# Side-chain changes in a minibinder against an archaeal acylphosphatase

Target, an archaeal acylphosphatase: MQIRAIAIVHGKVQGVGFRAATRALALDLGVKGYVENLSDGTVRVVAEAEEDIMENFLKCIEARELFGKNIVSKMDVTRENATGEFNDFSILR

Starting binder: MSEEFKRRLREILYRMLPGLRRSMREMQRIQDELEELLDEAMAAGDEEASKVFRKLIIGAAEIMMAIHGIQEYIKDRLKEEYGEVVP

Computed backbone of the complex, before any changes:
């Protein structure tokens, strides 16, 4: 079943190539949607995929650790039914 | 830590910061080029190239995140050990 996830990603996630990596990972996994920097320093990810693919995608985004510290400090995720509106995964500037 | 090692460490940290800034800029440029190549490879249907570019884009981000982490560690160290604040 296709689901939609809206994730607000907190941490040291702007200015470090996070959006590009998120897109590359989404393309690897077949996830559709977009990623964008927000003015408060967070990153918003809107994704649509089958539920098991979505779980893997979100896990991979969250599990970045460096020097014993997570780059992502927390992730607020809302799940809904997919709309089917996305054909690719893009970076919104 | 001995006063001698504190002095030598401070000198190293101040040399590392500009090097890290240069590395961050270069890695961002490289990742931007890889993004363009990925778009081209996808348009051409070249899945082998697309996979390589995606892997390298992810790797570039990991490097940039590591550089940021080291920069923050150095700034914290300079503040805590020497009372010096750097942007």
């Amino acid at each position: 079943m296709q689901i939609r996830a809206i994730a607000i990603v907190h941490g040291k996630v702007q200015g470090v190539g996070f959006r590009a990596a998120t897109r590359a990972l989404a393309l690897d996994l077949g996830v559709k949607g977009y990623v964008e920097n927000l003015s408060d320093g967070t990153v918003r990810v809107v994704a649509e995929a089958e539920e098991d693919i979505m779980e893997n995608f979100l896990k991979c985004i969250e599990a970045r650790e460096l020097f014993g510290k997570n780059i992502v400090s927390k992730m607020d995720v809302t799940r809904e039914n997919a709309t089917g509106e996305f054909n690719d995964f893009s970076i919104l500037r | 830590m001995s006063e001698e090692f504190k002095r030598r460490l401070r000198e190293i940290l101040y040399r590392m910061l500009p090097g890290l800034r240069r590395s961050m800029r270069e890695m961002q440029r490289i990742q931007d080029e890889l993004e363009e190549l990925l778009d081209e490879a996808m348009a051409a249907g070249d899945e082998e190239a697309s996979k390589v570019f995606r892997k390298l884009i992810i790797g570039a981000a990991e490097i940039m995140m590591a550089i940021h982490g080291i920069q923050e560690y150095i700034k914290d160290r300079l503040k805590e050990e020497y009372g010096e604040v750097v942007p």

All structures and binding outcomes here are computed predictions, not experimental measurements.

## The target helix from A20 to D28 and the loops nearby

Introducing E35I and R54Y is predicted to lower binding to the target sharply. In the starting binder, E35 in helix 1 rests on target A20 and forms a salt bridge with R23. R54 in helix 2 lies along target A24, L27 and D28, pairing its charge with D28. The mutant gives up both charges and has no reliably modelled position on the target, so the cost cannot be divided between the changes.

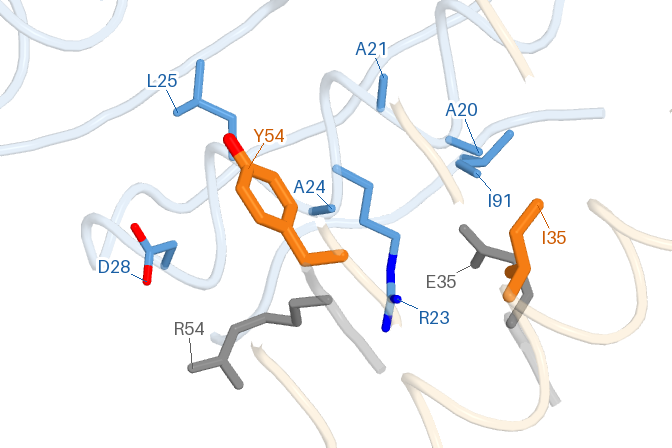
Binder changes R54Y and E35I near target A20, R23, A24 and D28, with old side chains in gray, new ones in orange and target residues in blue. The close-ups each come from a single predicted structure, whose polar contacts are dashed; the text goes by what most predictions agree on, which may be fewer bonds.

The predicted outcome of I58A and E72M for engagement of the target is a large loss. Binder I58 covers target A21 and A24, whereas E72 has no lasting contact. The mutant cannot be placed with confidence. A plausible cause is that alanine is too short to fill the space over the target's small side chains.

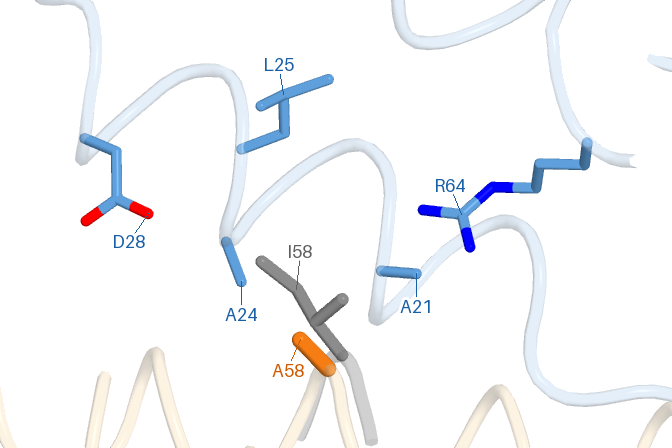
I58A near target A21, A24 and L25, with the mutant laid onto the earlier design's pose.

If we introduce A61F and G69L, we see tighter predicted binding. Binder A61 reaches only target G17, but the phenylalanine ring spreads across V16, G17, F18, A21, R64 and I71. Binder G69 merely grazes target F67, while leucine settles against both L66 and F67. The added nonpolar burial probably outweighs the contacts lost by binder M64, M65 and A66. Both changes are carried forward.

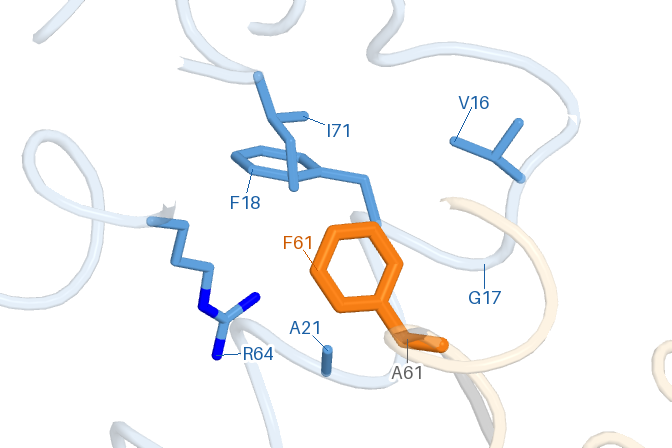
A61F among target V16, G17, F18, A21, R64 and I71.

Introducing R54H and I58V is expected to weaken binding relative to the best design so far. Binder H54 hydrogen-bonds to target D28 and the backbone of A24, but loses arginine's salt bridge and its reach to L27. V58 leaves target A21 and only brushes A24. The hydrogen bond from binder Q31 to the target G17 backbone also disappears. The shorter pair seems to cover this helix less well.

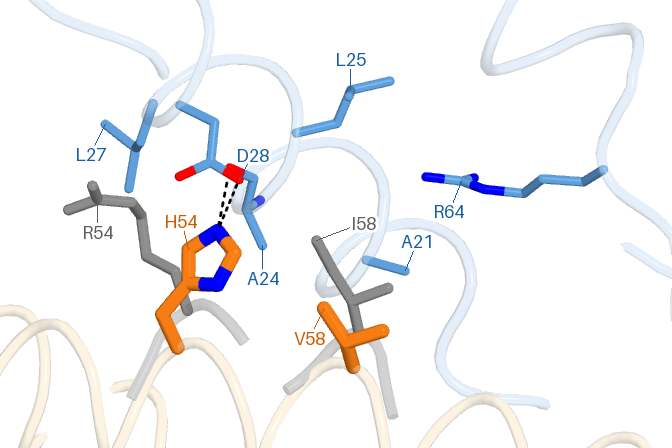
R54H and I58V beside target A21, A24, L27 and D28.

## The target loop at G17 and the patch around F67

For Q31W and L69F, the computed outcome is a large loss of engagement. Binder Q31 fits against target G17 and A20 and hydrogen-bonds to the G17 backbone, while L69 meets target L66 and F67. With aromatics at both positions, no dependable complex emerges. Tryptophan may be unable to reproduce glutamine's close polar fit, although F69 could also contribute.

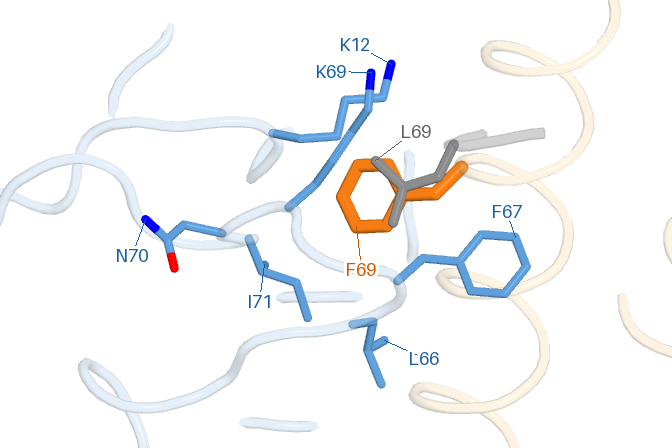
L69F near target L66, F67, N70 and I71.

With E35L and M65A, we see tighter modelled binding. Binder L35 gives up the salt bridge to target R23 but keeps A20 and adds the nonpolar I91, so a charge at 35 appears dispensable. Binder A65 retains target I71 while releasing methionine's contacts with K12 and V16. Elsewhere, binder I70 gains target F67, and binder D76 pairs with target K69. Neither change can be credited alone, and both are kept.

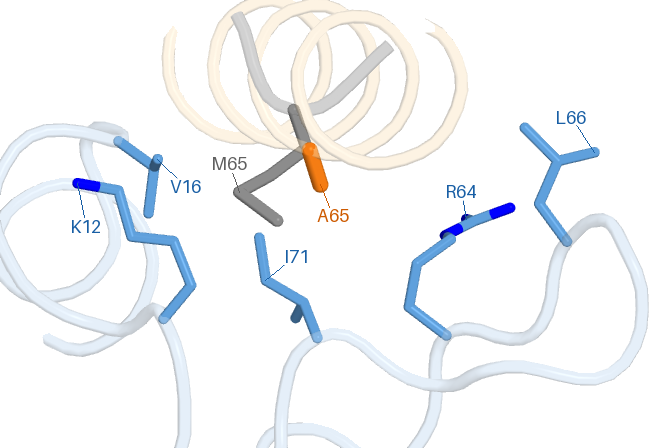
M65A near target K12, V16 and I71.

Introducing M64F and A65V is predicted to reduce binding greatly. In the best design so far, binder M64 touches target V16 and A65 touches I71. The mutant has no trustworthy pose. Methionine fitted at 65 earlier, so size alone is an unlikely explanation there; valine's branching near the backbone or the rigid ring at 64 may be harder to accommodate.

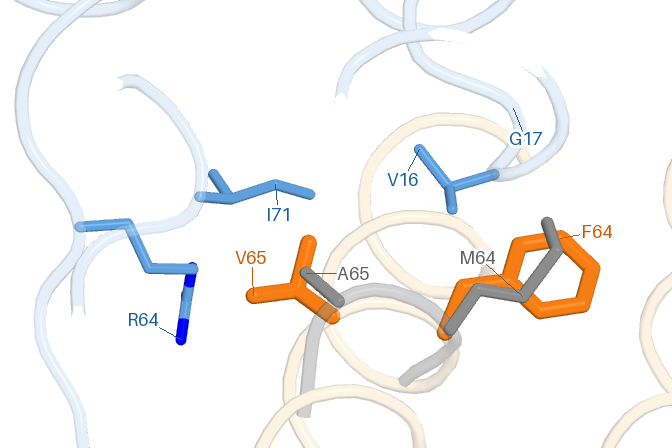
M64F and A65V near target V16, G17 and I71.

The expected outcome of M64I and L69M is a large loss of engagement. Binder I64 still meets target V16, and M69 extends leucine's contact with target L66 to F67 and K69. Binder D76 loses its salt bridge, and Q31 no longer nestles against target G17. These modest shifts do not explain so large a decline.

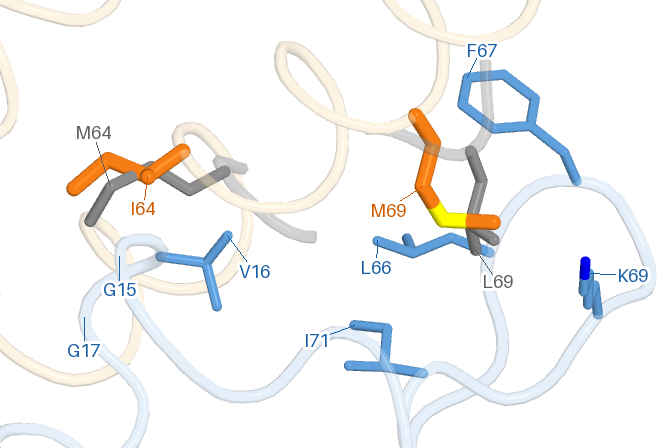
L69M and M64I near target V16, L66, F67 and K69.

If we introduce I58M and F61M, predicted binding becomes much looser. Binder position 58 moves from target A24 to A21 and L25. Binder M61 keeps the ring's partners, target V16, G17, F18 and A21, and adds R64 and I71, while the same Q31 and D76 contacts are lost again. Flexible methionines may reach widely yet fill this surface less snugly than isoleucine and phenylalanine.

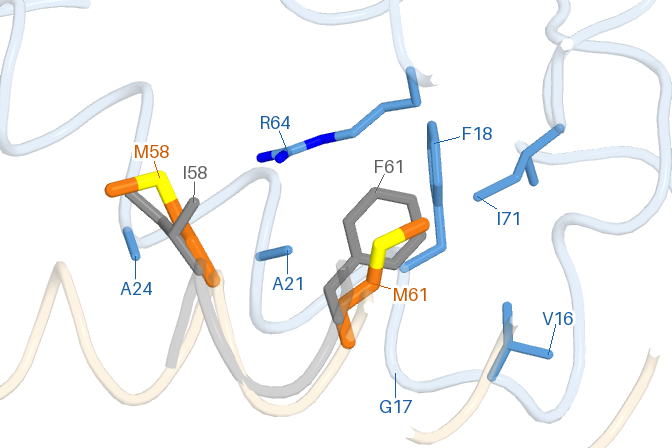
F61M and I58M near target V16, G17, F18, A21 and A24.

## From target L66 outward along the binder helices

Introducing E62Y and Y73P is predicted to raise binding to the target. Binder position 62 trades a salt bridge with target R64 for aromatic packing against L66 and F67. Binder Y73 only skims target F67, and P73 has no persistent contact. Binder A65 gains target F67, L69 shifts from target L66 toward N70, and the I70 and D76 contacts lapse. Tyrosine's cover of the nonpolar patch is a plausible source of the gain, though proline may also reshape the helix. Both changes are carried forward.

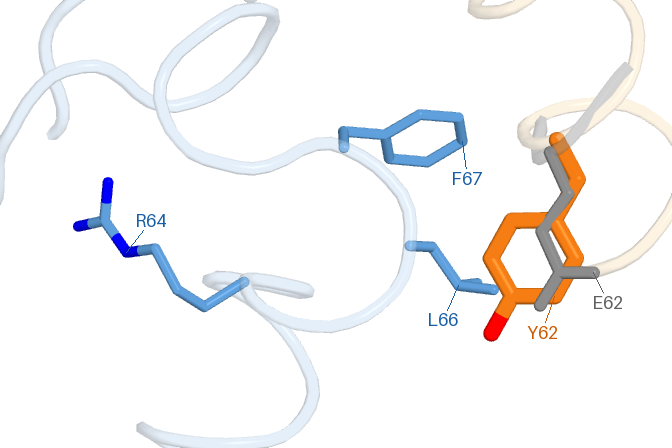
E62Y beside target R64, L66 and F67.

The computed outcome of F5E and A60V for engagement is essentially no change. Neither binder position contacts the target consistently, before or after. A hydrogen bond from binder Q28 to the target G15 backbone is lost at little apparent cost. The changes are not retained.

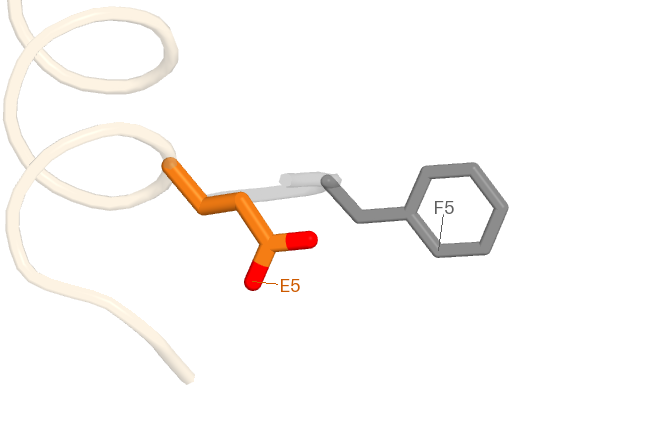
F5E, with the old binder laid onto the new pose and no target residue close enough to draw.

With E11R and E72I, we see steady predicted binding. Reversing the charge at binder position 11 and removing it at 72 creates no stable target contact, and the glutamates had none to lose. The best design so far stands.

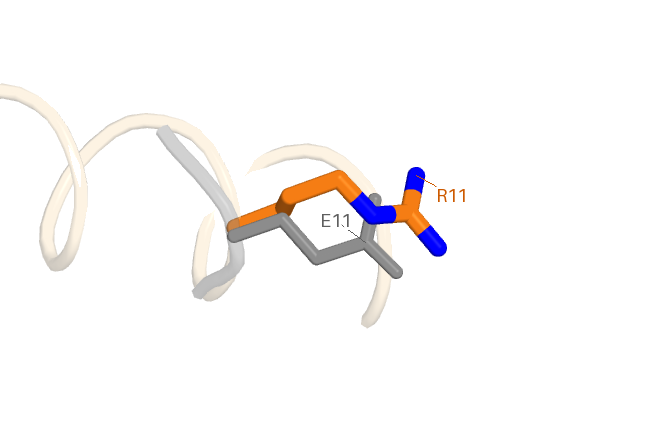
E11R, with no target residue near enough to be shown.

Introducing E47K and Y82F is expected to leave binding about the same. The charge reversal and the lost hydroxyl both fall in binder helix 2, at positions without a sustained target partner in either design. Neither change is kept.

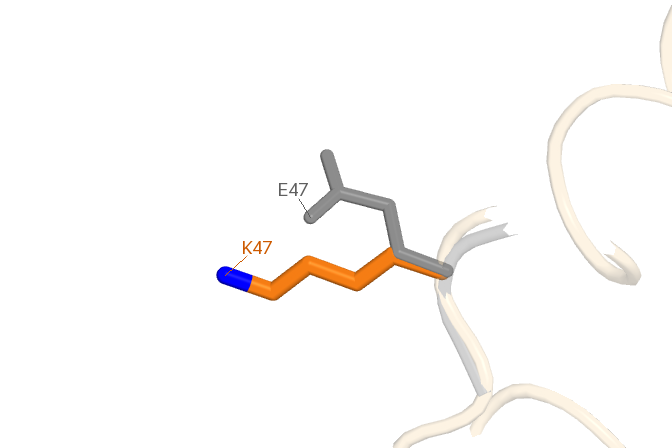
E47K, with no target residue within drawing range.

## The contacts at target D28 and F67

The modelled outcome of R54N and A66V is a loss of engagement. Binder N54, like histidine earlier, hydrogen-bonds to target D28 and the A24 backbone but lacks the salt bridge and the L27 contact. Binder position 66 stays at the fringe of target F67, and L69 loses its hold on that ring. The parallel with H54 suggests that hydrogen bonds do not replace arginine's length and charge.

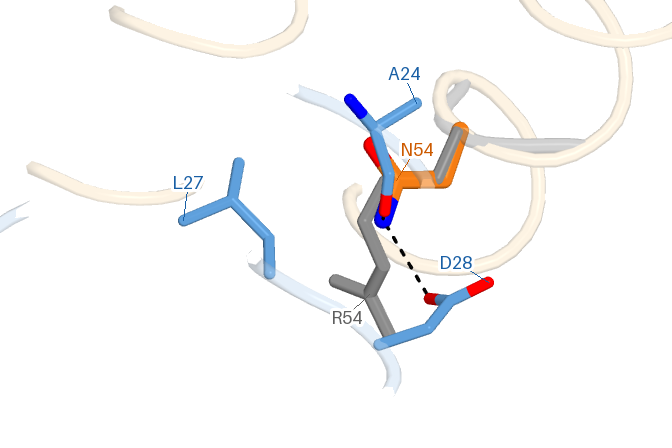
R54N beside target A24, L27 and D28.

If we introduce L35P and Y62D, we see far looser predicted binding. Binder P35 loses target I91 and scarcely reaches A20. Binder D62 restores a salt bridge to target R64 but abandons L66 and F67. Proline may distort helix 1, consistent with binder Q28 losing its hydrogen bond and Q31 losing contact with target A20, although the uncovered nonpolar patch could matter too.

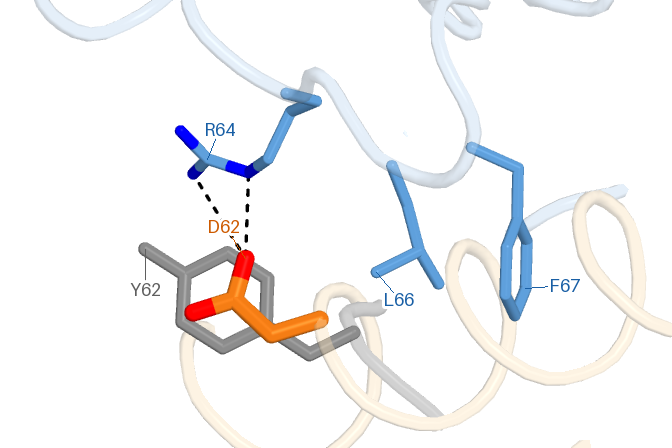
Y62D near target R64, L66 and F67.

Introducing R54F and Y62W is predicted to lower binding sharply. Binder F54 still lies on target A24 and D28, but misses L27 and cannot pair with the aspartate's charge. Binder W62 keeps target L66 but exchanges F67 for R64, E65 and I71. Binder L35 also loses target I91, and I58 slides from target A24 to A21. The missing salt bridge and the bulkier ring at 62 may both unsettle the fit.

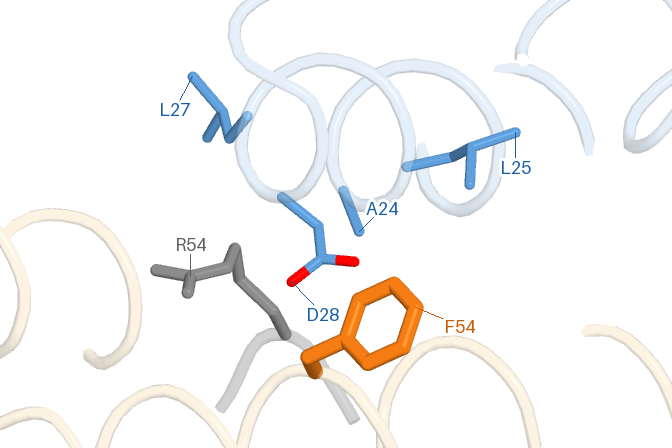
R54F beside target A24, L27 and D28.

## The whole interface

The best design overall carries E35L, A61F, E62Y, M65A, G69L and Y73P. It has a confidently modelled interface and is predicted to bind far better than the starting binder.

Final binder: MSEEFKRRLREILYRMLPGLRRSMREMQRIQDELLELLDEAMAAGDEEASKVFRKLIIGAFYIMAAIHLIQEPIKDRLKEEYGEVVP

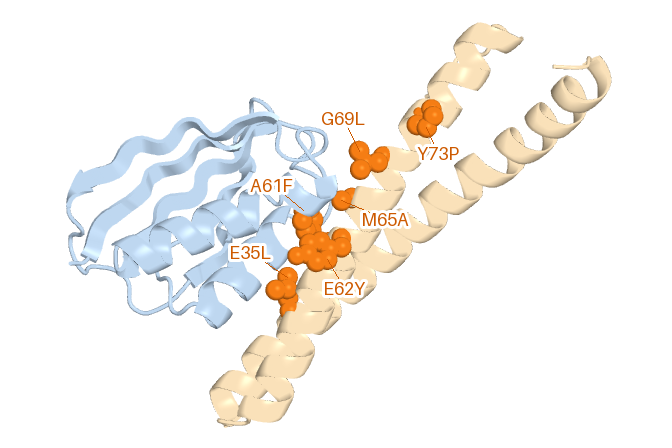
The final complex, with the target in pale blue, the binder in pale orange and side chains that differ from the start as orange spheres.

The predictions favor a nonpolar core on binder helix 2, with phenylalanine at 61 over target V16 to A21, tyrosine at 62 on L66 and F67, and alanine at 65 and leucine at 69 against F67 and I71. Binder I57, I58 and M64 extend this cover to target A20, A24, L25 and V16, and L35 in helix 1 reaches target I91. Around the core, the preferred design keeps binder R54 paired with target D28 and Q31 bonded to the G17 backbone. The salt bridge from binder D39 to target R23 persists but is not tested.

Because every mutant combines changes, individual preferences remain inferences. The predictions argue against replacing binder R54 or M64, shortening I58, or placing proline at 35, tryptophan at 31 or 62, or methionine at both 58 and 61. They favor well-fitted nonpolar side chains at 35 and 62 over the original salt bridges, but give no general reward for extra bulk or wider contact.